User: The target is a DUF3263 domain-containing protein.

Target sequence: MTASDHDPADRAGDPSDRADDPAPGADPGSEVRALSARELAMLALERRSWAGPGAKERAIREELGLSPVRYYQLLNALIEDERALREDPVTVNRLRRVRAARRGRR

Starting minibinder: MTIEEEIIKALNALKAMYENGIEDEDELKKYMVEIIKEEGFDIESLELMKKILKEHYESISFLLDFLNEYIEMKKAEAAQ

Predicted structure:
């Protein structure tokens, strides 16, 4: 059972910024920089449903400690990041579609 | 940093907000006012912001009428 027939060990994180521990193994020699805890929390926040824009704004401020202005600047950069696409392709592709539609709408 | 550069930074932030999630125009107008107050843009700077927004920020150009109304309100307040 230790043959890593599941993938928990191949995602082992060691970042001080992780609240998500999908695998207990540490990754002492990561060859590819993982997303920060803030970046992961931003993707998680985008996966959630919101009762309205006020609820999302409060979550941004309270859970991430960011102003909404700063949050969306960071999100704009994050959805271009290939690491984010690898981490959560469903969310990133949805956000890219929304942005493309709004740019094309003019 | 010049006033023009601060204005461009503000407009880039609003563009990012609109393009990446905020669909409610009233919410975006609220954030525009917050940025204006935080940066301390005076009426002359707001007139420049209006020109730059019109010329270079097509995706958020719907904010033009609101910004114009905001400028007129500030002018009226200054006249009191």
């Amino acid at each position: 059972m230790t043959a890593s027939d599941h993938d928990p060990a191949d995602r082992a994180g060691d970042p001080s910024d992780r609240a998500d521990d999908p695998a207990p193994g540490a990754d002492p020699g990561s060859e590819v920089r993982a997303l920060s805890a803030r970046e992961l929390a931003m993707l998680a926040l985008e996966r959630r449903s919101w009762a309205g824009p006020g609820a999302k704004e409060r979550a941004i401020r309270e859970e991430l400690g960011l102003s909404p202005v700063r949050y969306y600047q960071l999100l704009n950069a994050l959805i271009e990041d290939e690491r984010a696409l690898r981490e959560d392709p469903v969310t990133v592709n949805r956000l890219r579609r929304v942005r493309a539609a709004r740019r094309g709408r003019r | 940093m010049t006033i023009e550069e601060e204005i461009i930074k503000a407009l880039n932030a609003l563009k990012a907000m609109y393009e990446n999630g905020i669909e409610d125009e009233d919410e975006l107008k609220k954030y525009m006012v917050e940025i204006i107050k935080e940066e301390g843009f005076d009426i002359e700077s707001l007139e420049l912001m209006k020109k730059i927004l019109k010329e270079h920020y097509e995706s958020i150009s719907f904010l033009l009428d609101f910004l114009n109304e905001y400028i007129e309100m500030k002018k009226a307040e200054a006249a009191q």

Advisor: All structures and binding effects discussed here come from computed models of the complex, not from measurements.

User: Does A16S+Y18F weaken binding?

Advisor: Yes, the predicted weakening is large. In the binder's first helix, Ala16 rests against target Asn76, while Tyr18 lies against target Arg102 and hydrogen-bonds to it through the backbone. One mutation adds a hydroxyl and the other removes one. The variant cannot be placed reliably on the target, so neither can be singled out.

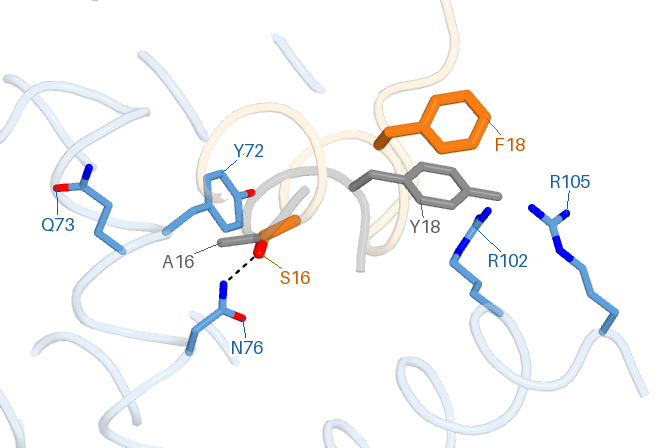
A16S+Y18F near target Tyr72, Asn76 and Arg102, with old side chains gray, new ones orange and target residues blue. Throughout, dashed lines are the polar contacts of just the one model drawn; the description keeps to bonds found in a majority of the models.

User: Does Y18E+E58Y strengthen or weaken the complex?

Advisor: It weakens it in the model. Binder Glu18 keeps the backbone hydrogen bond to target Arg102 and trades the ring contact for a salt bridge. Loop position 58 has no lasting target contact either way. The binder shifts, however, losing its Asn20 hydrogen bond to target Asn76 and its Glu23 packing against Arg102, which may outweigh the new charge pair.

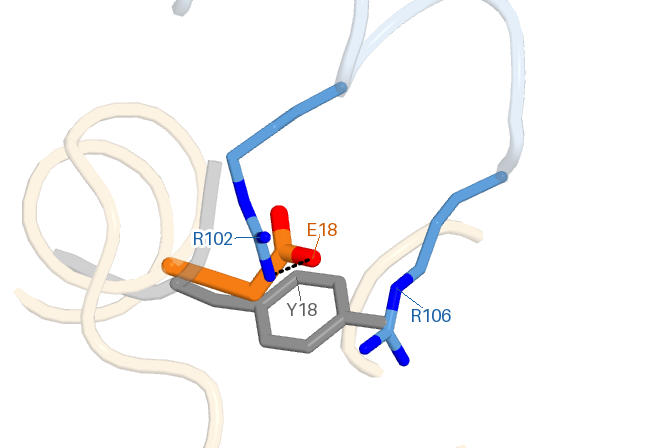
Y18E beside target Arg102 and Arg106, with the old binder laid onto the new pose.

User: Does Y18E+E27R favour binding or disfavour it?

Advisor: It is predicted to disfavour it strongly. Glu27, in the binder's second helix, sits near the like-charged target Glu57, so arginine could in principle turn repulsion into attraction. Yet no dependable binding arrangement emerges. Both variants that replace binder Tyr18 with glutamate fare poorly, though neither isolates that mutation.

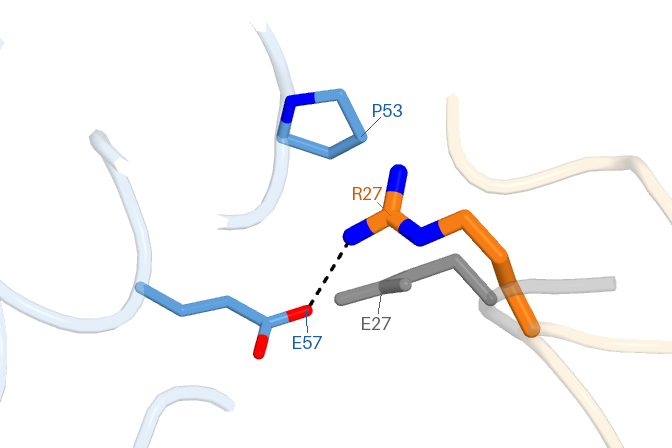
E27R near target Pro53 and Glu57.

User: Is E19Y+E58Y worse at binding than the baseline?

Advisor: Yes, it is predicted to be worse than the baseline, still the starting design. Binder Glu19 lies against target Arg99 and Arg103 and forms a salt bridge with the latter. Tyrosine gives up that charge, a plausible cost, but the variant's placement is uncertain and the loop mutation may contribute.

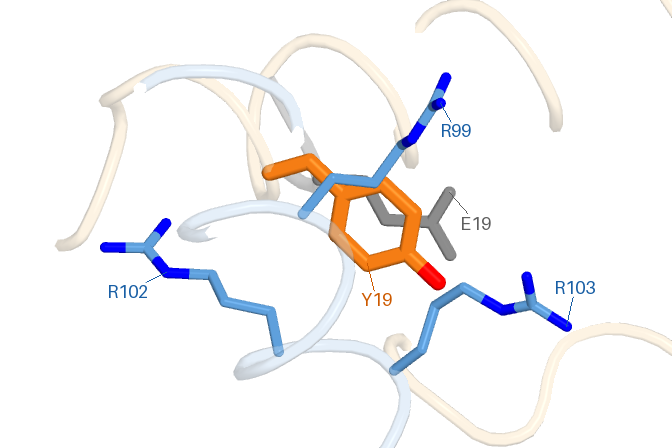
E19Y beside target Arg99, Arg102 and Arg103.

User: Does M17W weaken binding?

Advisor: Yes, sharply, according to the prediction. Met17, in the binder's first helix, nestles against target Pro68, Val69 and Tyr72. With tryptophan, the model finds no convincing complex. This hydrophobic patch probably suits a slender, flexible chain better than a broad, rigid ring.

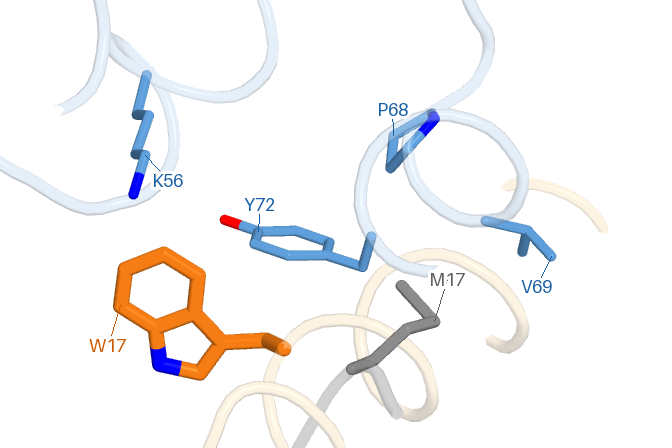
M17W against target Pro68, Val69 and Tyr72.

User: Does N20L+E25K strengthen or weaken the complex?

Advisor: It strengthens the predicted complex. Binder Asn20 touches only target Asn76, hydrogen-bonding to it. Leucine gives up that bond but reaches Tyr72, Leu75 and Arg99 as well, and binder Tyr31 gains contact with target Val69. Position 25, in the second helix, stays clear of the target. Burying nonpolar surface at position 20 is the likely benefit, though this pair cannot prove it. Both mutations enter the baseline.

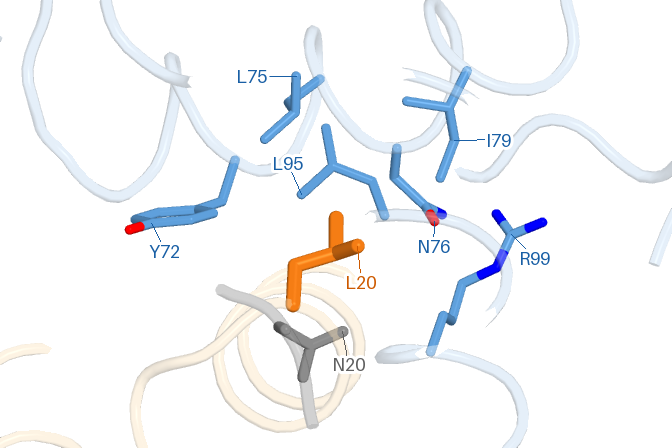
N20L among target Tyr72, Leu75, Asn76, Ile79, Leu95 and Arg99.

User: Does N68Q favour binding or disfavour it?

Advisor: Neither, it seems from the model. Position 68 is in the binder's fourth helix, and neither amide engages the target, which fits so small an effect. The baseline keeps Asn68.

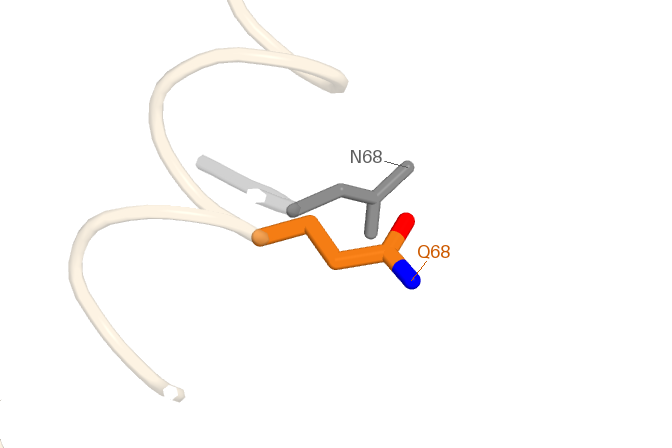
N68Q, with no target residue close enough to be drawn.

User: Is K9N+S61E worse at binding than the baseline?

Advisor: Yes, it is computed to be worse. Lys9, in the binder's first helix, only grazes target Gln73, and the shorter asparagine loses that touch. Position 61, in the fourth helix, holds no target contact before or after. So little changes at the interface that the contacts hardly explain the loss.

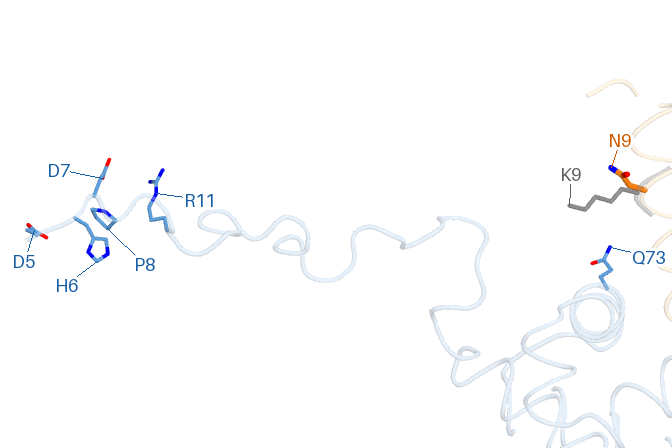
K9N near target Asp5, His6, Asp7, Arg11 and Gln73.

User: Does L64A weaken binding?

Advisor: No, it greatly strengthens predicted binding. Neither side chain at this position in the binder's fourth helix contacts the target, so the effect appears indirect. Binder Leu20 now reaches target Leu95. Meanwhile binder Lys30 loses its salt bridge to target Glu57, binder Tyr31 leaves target Val69, and binder Lys15 approaches the like-charged target Arg103. A smaller side chain may let the helices settle differently, but these mixed changes do not account for the size of the gain. L64A joins the baseline.

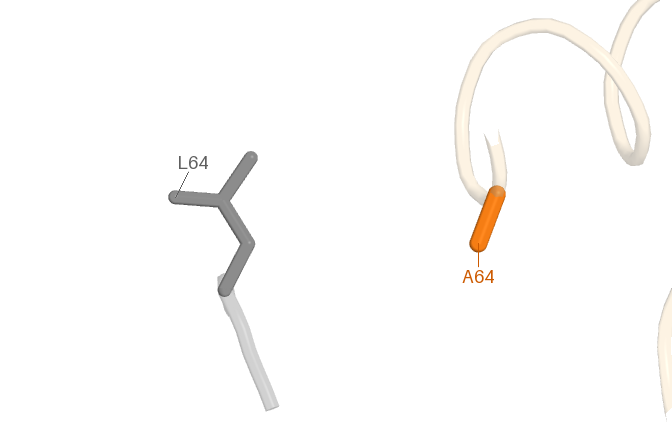
L64A, with the old binder laid onto the new pose and no target residue close enough to be drawn.

User: Does M17V strengthen or weaken the complex?

Advisor: It weakens the modelled complex severely, leaving no trustworthy placement. Valine is hydrophobic but short and branched, and probably cannot span target Pro68, Val69 and Tyr72 as binder Met17 does. Together with the tryptophan result, this suggests that shape matters here.

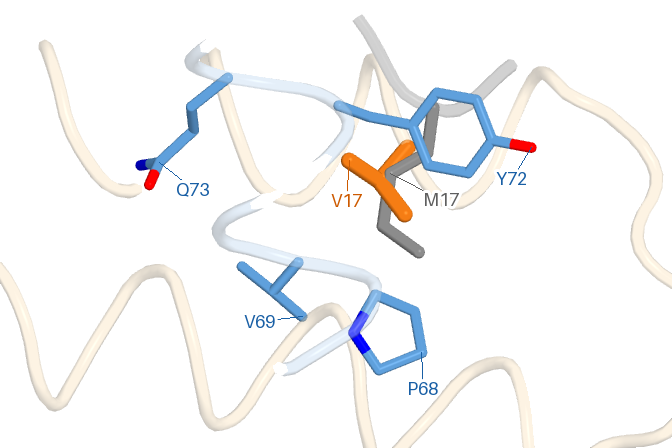
M17V near target Pro68, Val69 and Tyr72, with the variant laid onto the earlier design's pose.

User: Does E19D+L20F favour binding or disfavour it?

Advisor: The prediction disfavours it heavily. Binder Asp19 keeps the salt bridge to target Arg103 but no longer touches Arg102. Binder Phe20 meets the same target residues as leucine: Tyr72, Leu75, Asn76, Ile79, Leu95 and Arg99. Elsewhere, the contacts of binder Lys30 and Tyr31 lost with L64A return, while binder Lys9 nears the like-charged target Arg70. A shorter acid or a bulkier ring may fit less well, but the contacts leave the cause open.

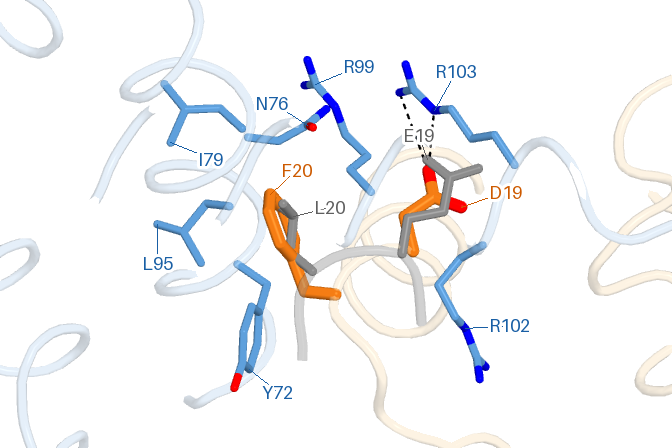
E19D+L20F near target Tyr72, Ile79, Leu95, Arg99 and Arg103.

User: Is I22L+E23R worse at binding than the baseline?

Advisor: Yes, much worse in the prediction. Both sit in the loop after the binder's first helix, Ile22 against target Tyr72 and Glu23 in a salt bridge with target Arg102. Leu22 adds contacts with target Pro53 and Lys56. Arg23 pairs with target Glu57 instead and touches Pro53, keeping only a backbone hydrogen bond to Arg102. Binder Ala13 and Ala16 lose target Gln73 and Asn76, respectively, so the new loop contacts may come at the expense of the first helix's fit.

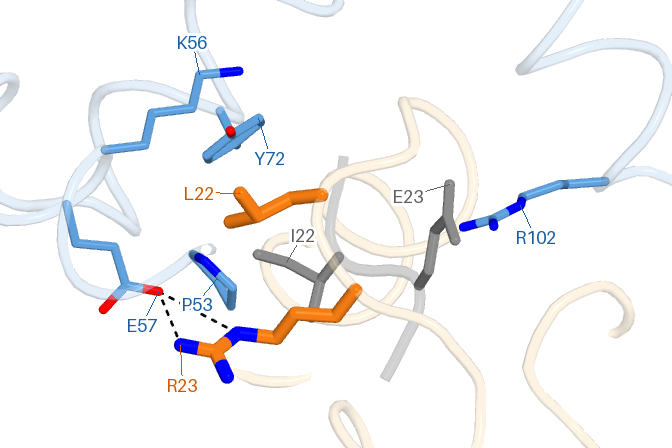
I22L+E23R among target Pro53, Lys56, Glu57, Tyr72 and Arg102.

User: Does E38Y+S59I weaken binding?

Advisor: Yes, a large loss is predicted. Position 38, in the binder's second helix, has no stable target contact either way. The binder's loop residue Ser59 touches target Arg103, whereas isoleucine does not, and binder Leu20 loses target Leu95. Binder Lys30 and Glu34 gain salt bridges to target Glu57 and Arg61, respectively, but these apparently do not compensate.

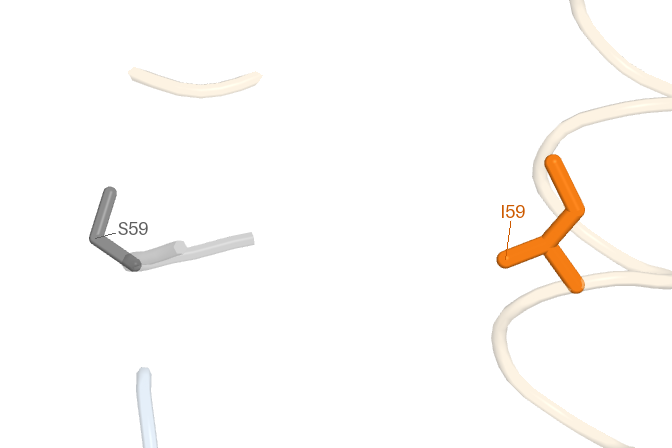
S59I, with the old binder laid onto the new pose and no target residue close enough to be drawn.

User: Does E19K+L20V strengthen or weaken the complex?

Advisor: It weakens the computed complex greatly, and the binder's position becomes uncertain. Lysine puts a positive charge where binder Glu19 meets target Arg99, Arg102 and Arg103. Valine has less reach than binder Leu20 into the neighbouring hydrophobic pocket. Either could be responsible.

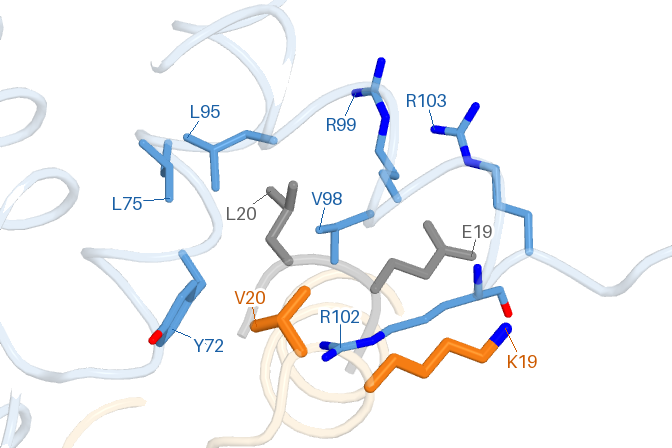
E19K+L20V near target Tyr72, Leu95, Arg99 and Arg103, with the variant laid onto the earlier design's pose.

User: Does M17G+E38H favour binding or disfavour it?

Advisor: It disfavours it by a wide predicted margin. Binder Gly17 loses target Pro68 and Val69 and merely brushes Tyr72, while position 38 remains out of contact. Binder Leu20 also loses target Leu95, although binder Ile22 gains a backbone hydrogen bond to target Arg102. Removing methionine is the likelier cause, since it uncovers the patch and glycine tends to destabilise helices, but the mutations are not separated.

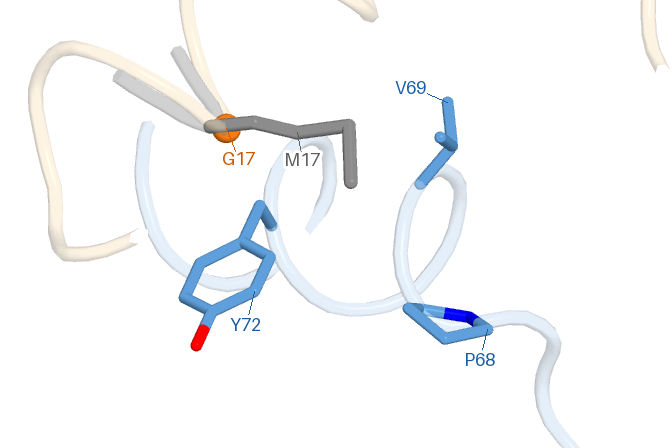
M17G beside target Pro68, Val69 and Tyr72.

User: Is K9F+L20N worse at binding than the baseline?

Advisor: Yes, it is predicted to be far worse. Phenylalanine replaces binder Lys9, which skims target Gln73, and polar asparagine returns to the pocket filled by binder Leu20. No reliable complex results, so the contacts cannot apportion the loss.

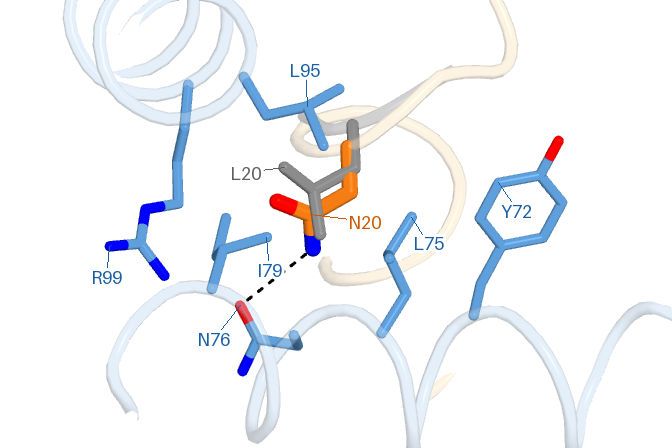
L20N near target Tyr72, Leu75, Asn76, Ile79, Leu95 and Arg99.

User: Does L20N alone weaken binding?

Advisor: Yes, predicted binding falls steeply. Binder Asn20 recovers its hydrogen bond to target Asn76 but abandons Tyr72, Leu75, Ile79, Leu95 and Arg99. Regaining a backbone hydrogen bond from binder Ile22 to target Arg102 and a salt bridge from binder Lys30 to target Glu57 does not rescue it. This variant isolates leucine's contribution, and suggests that filling the pocket is worth more than a polar bond at its rim.

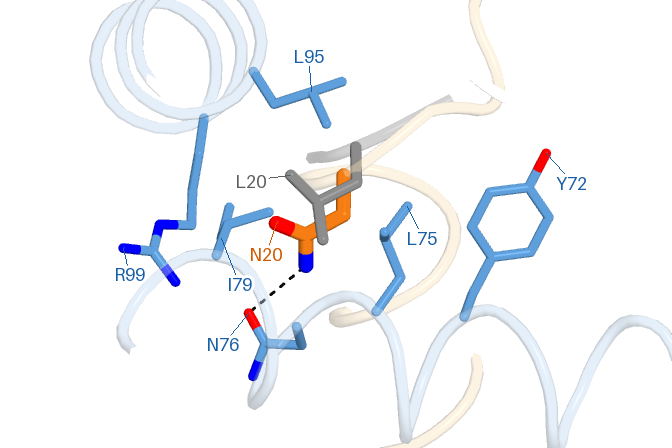
L20N among target Tyr72, Leu75, Asn76, Ile79, Leu95 and Arg99.

User: Does L20M+I22L strengthen or weaken the complex?

Advisor: It weakens it substantially in the model. Binder Met20 touches the same target residues as leucine. Binder Leu22, however, only skims target Tyr72 and Arg102, where isoleucine sits against Tyr72, and binder Glu23 stops resting against Arg102. A poorer loop fit or methionine's greater flexibility could explain the loss.

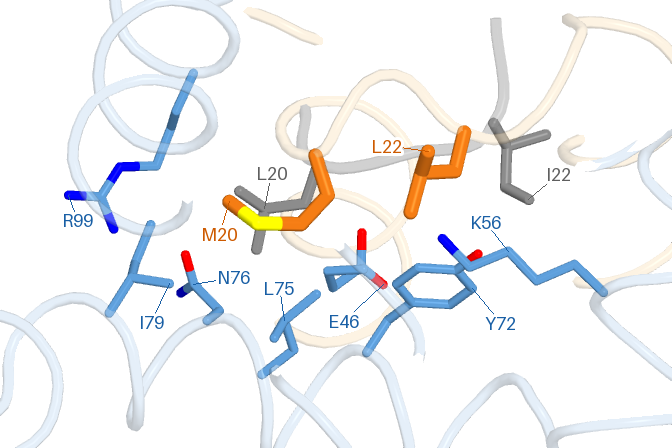
L20M+I22L near target Lys56, Tyr72, Leu75, Ile79 and Arg99.

User: Which design is best overall?

Advisor: The baseline carrying N20L+E25K+L64A. It is predicted to bind far better than the starting design, with a confidently modelled interface.

Its sequence: MTIEEEIIKALNALKAMYELGIEDKDELKKYMVEIIKEEGFDIESLELMKKILKEHYESISFLADFLNEYIEMKKAEAAQ

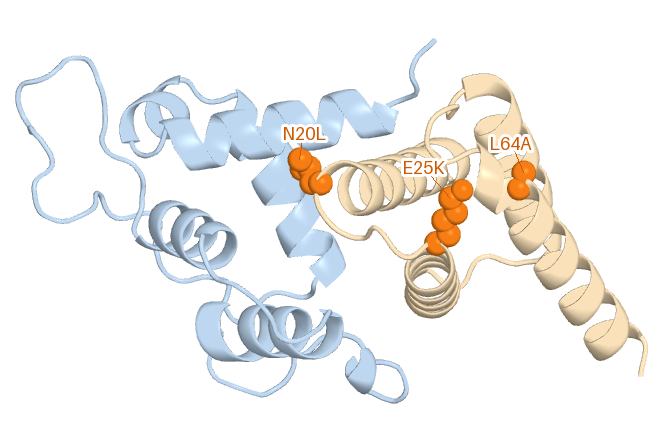
The final complex, with the target pale blue, the binder pale orange and side chains that differ from the start as orange spheres.

User: What does this target want from a binder?

Advisor: The predictions favor hydrophobic side chains of the right shape on the binder's first helix. Position 20 does best with leucine, in the pocket lined by target Tyr72, Leu75, Asn76, Ile79, Leu95 and Arg99. Position 17 does best with methionine, across target Pro68, Val69 and Tyr72. Single mutations support both choices.

The surrounding preferences are less certain, because they come from paired mutations. The predictions favor glutamates at binder positions 19 and 23, facing target Arg103 and Arg102, with Ile22 against target Tyr72. They also favor keeping binder Ala16, Tyr18 and Ser59 against target Asn76, Arg102 and Arg103, respectively. Binder Ala13, Tyr31 and Ile35 add contacts but are never varied. Away from the interface, alanine at position 64 is strongly favored over leucine, for reasons that remain unclear.

The models argue against tryptophan or valine at position 17 and asparagine at 20, and more tentatively against giving up the acids that face the target's arginines. They also warn against chasing salt bridges at the expense of the central packing, since several variants gain one and are still predicted to bind worse.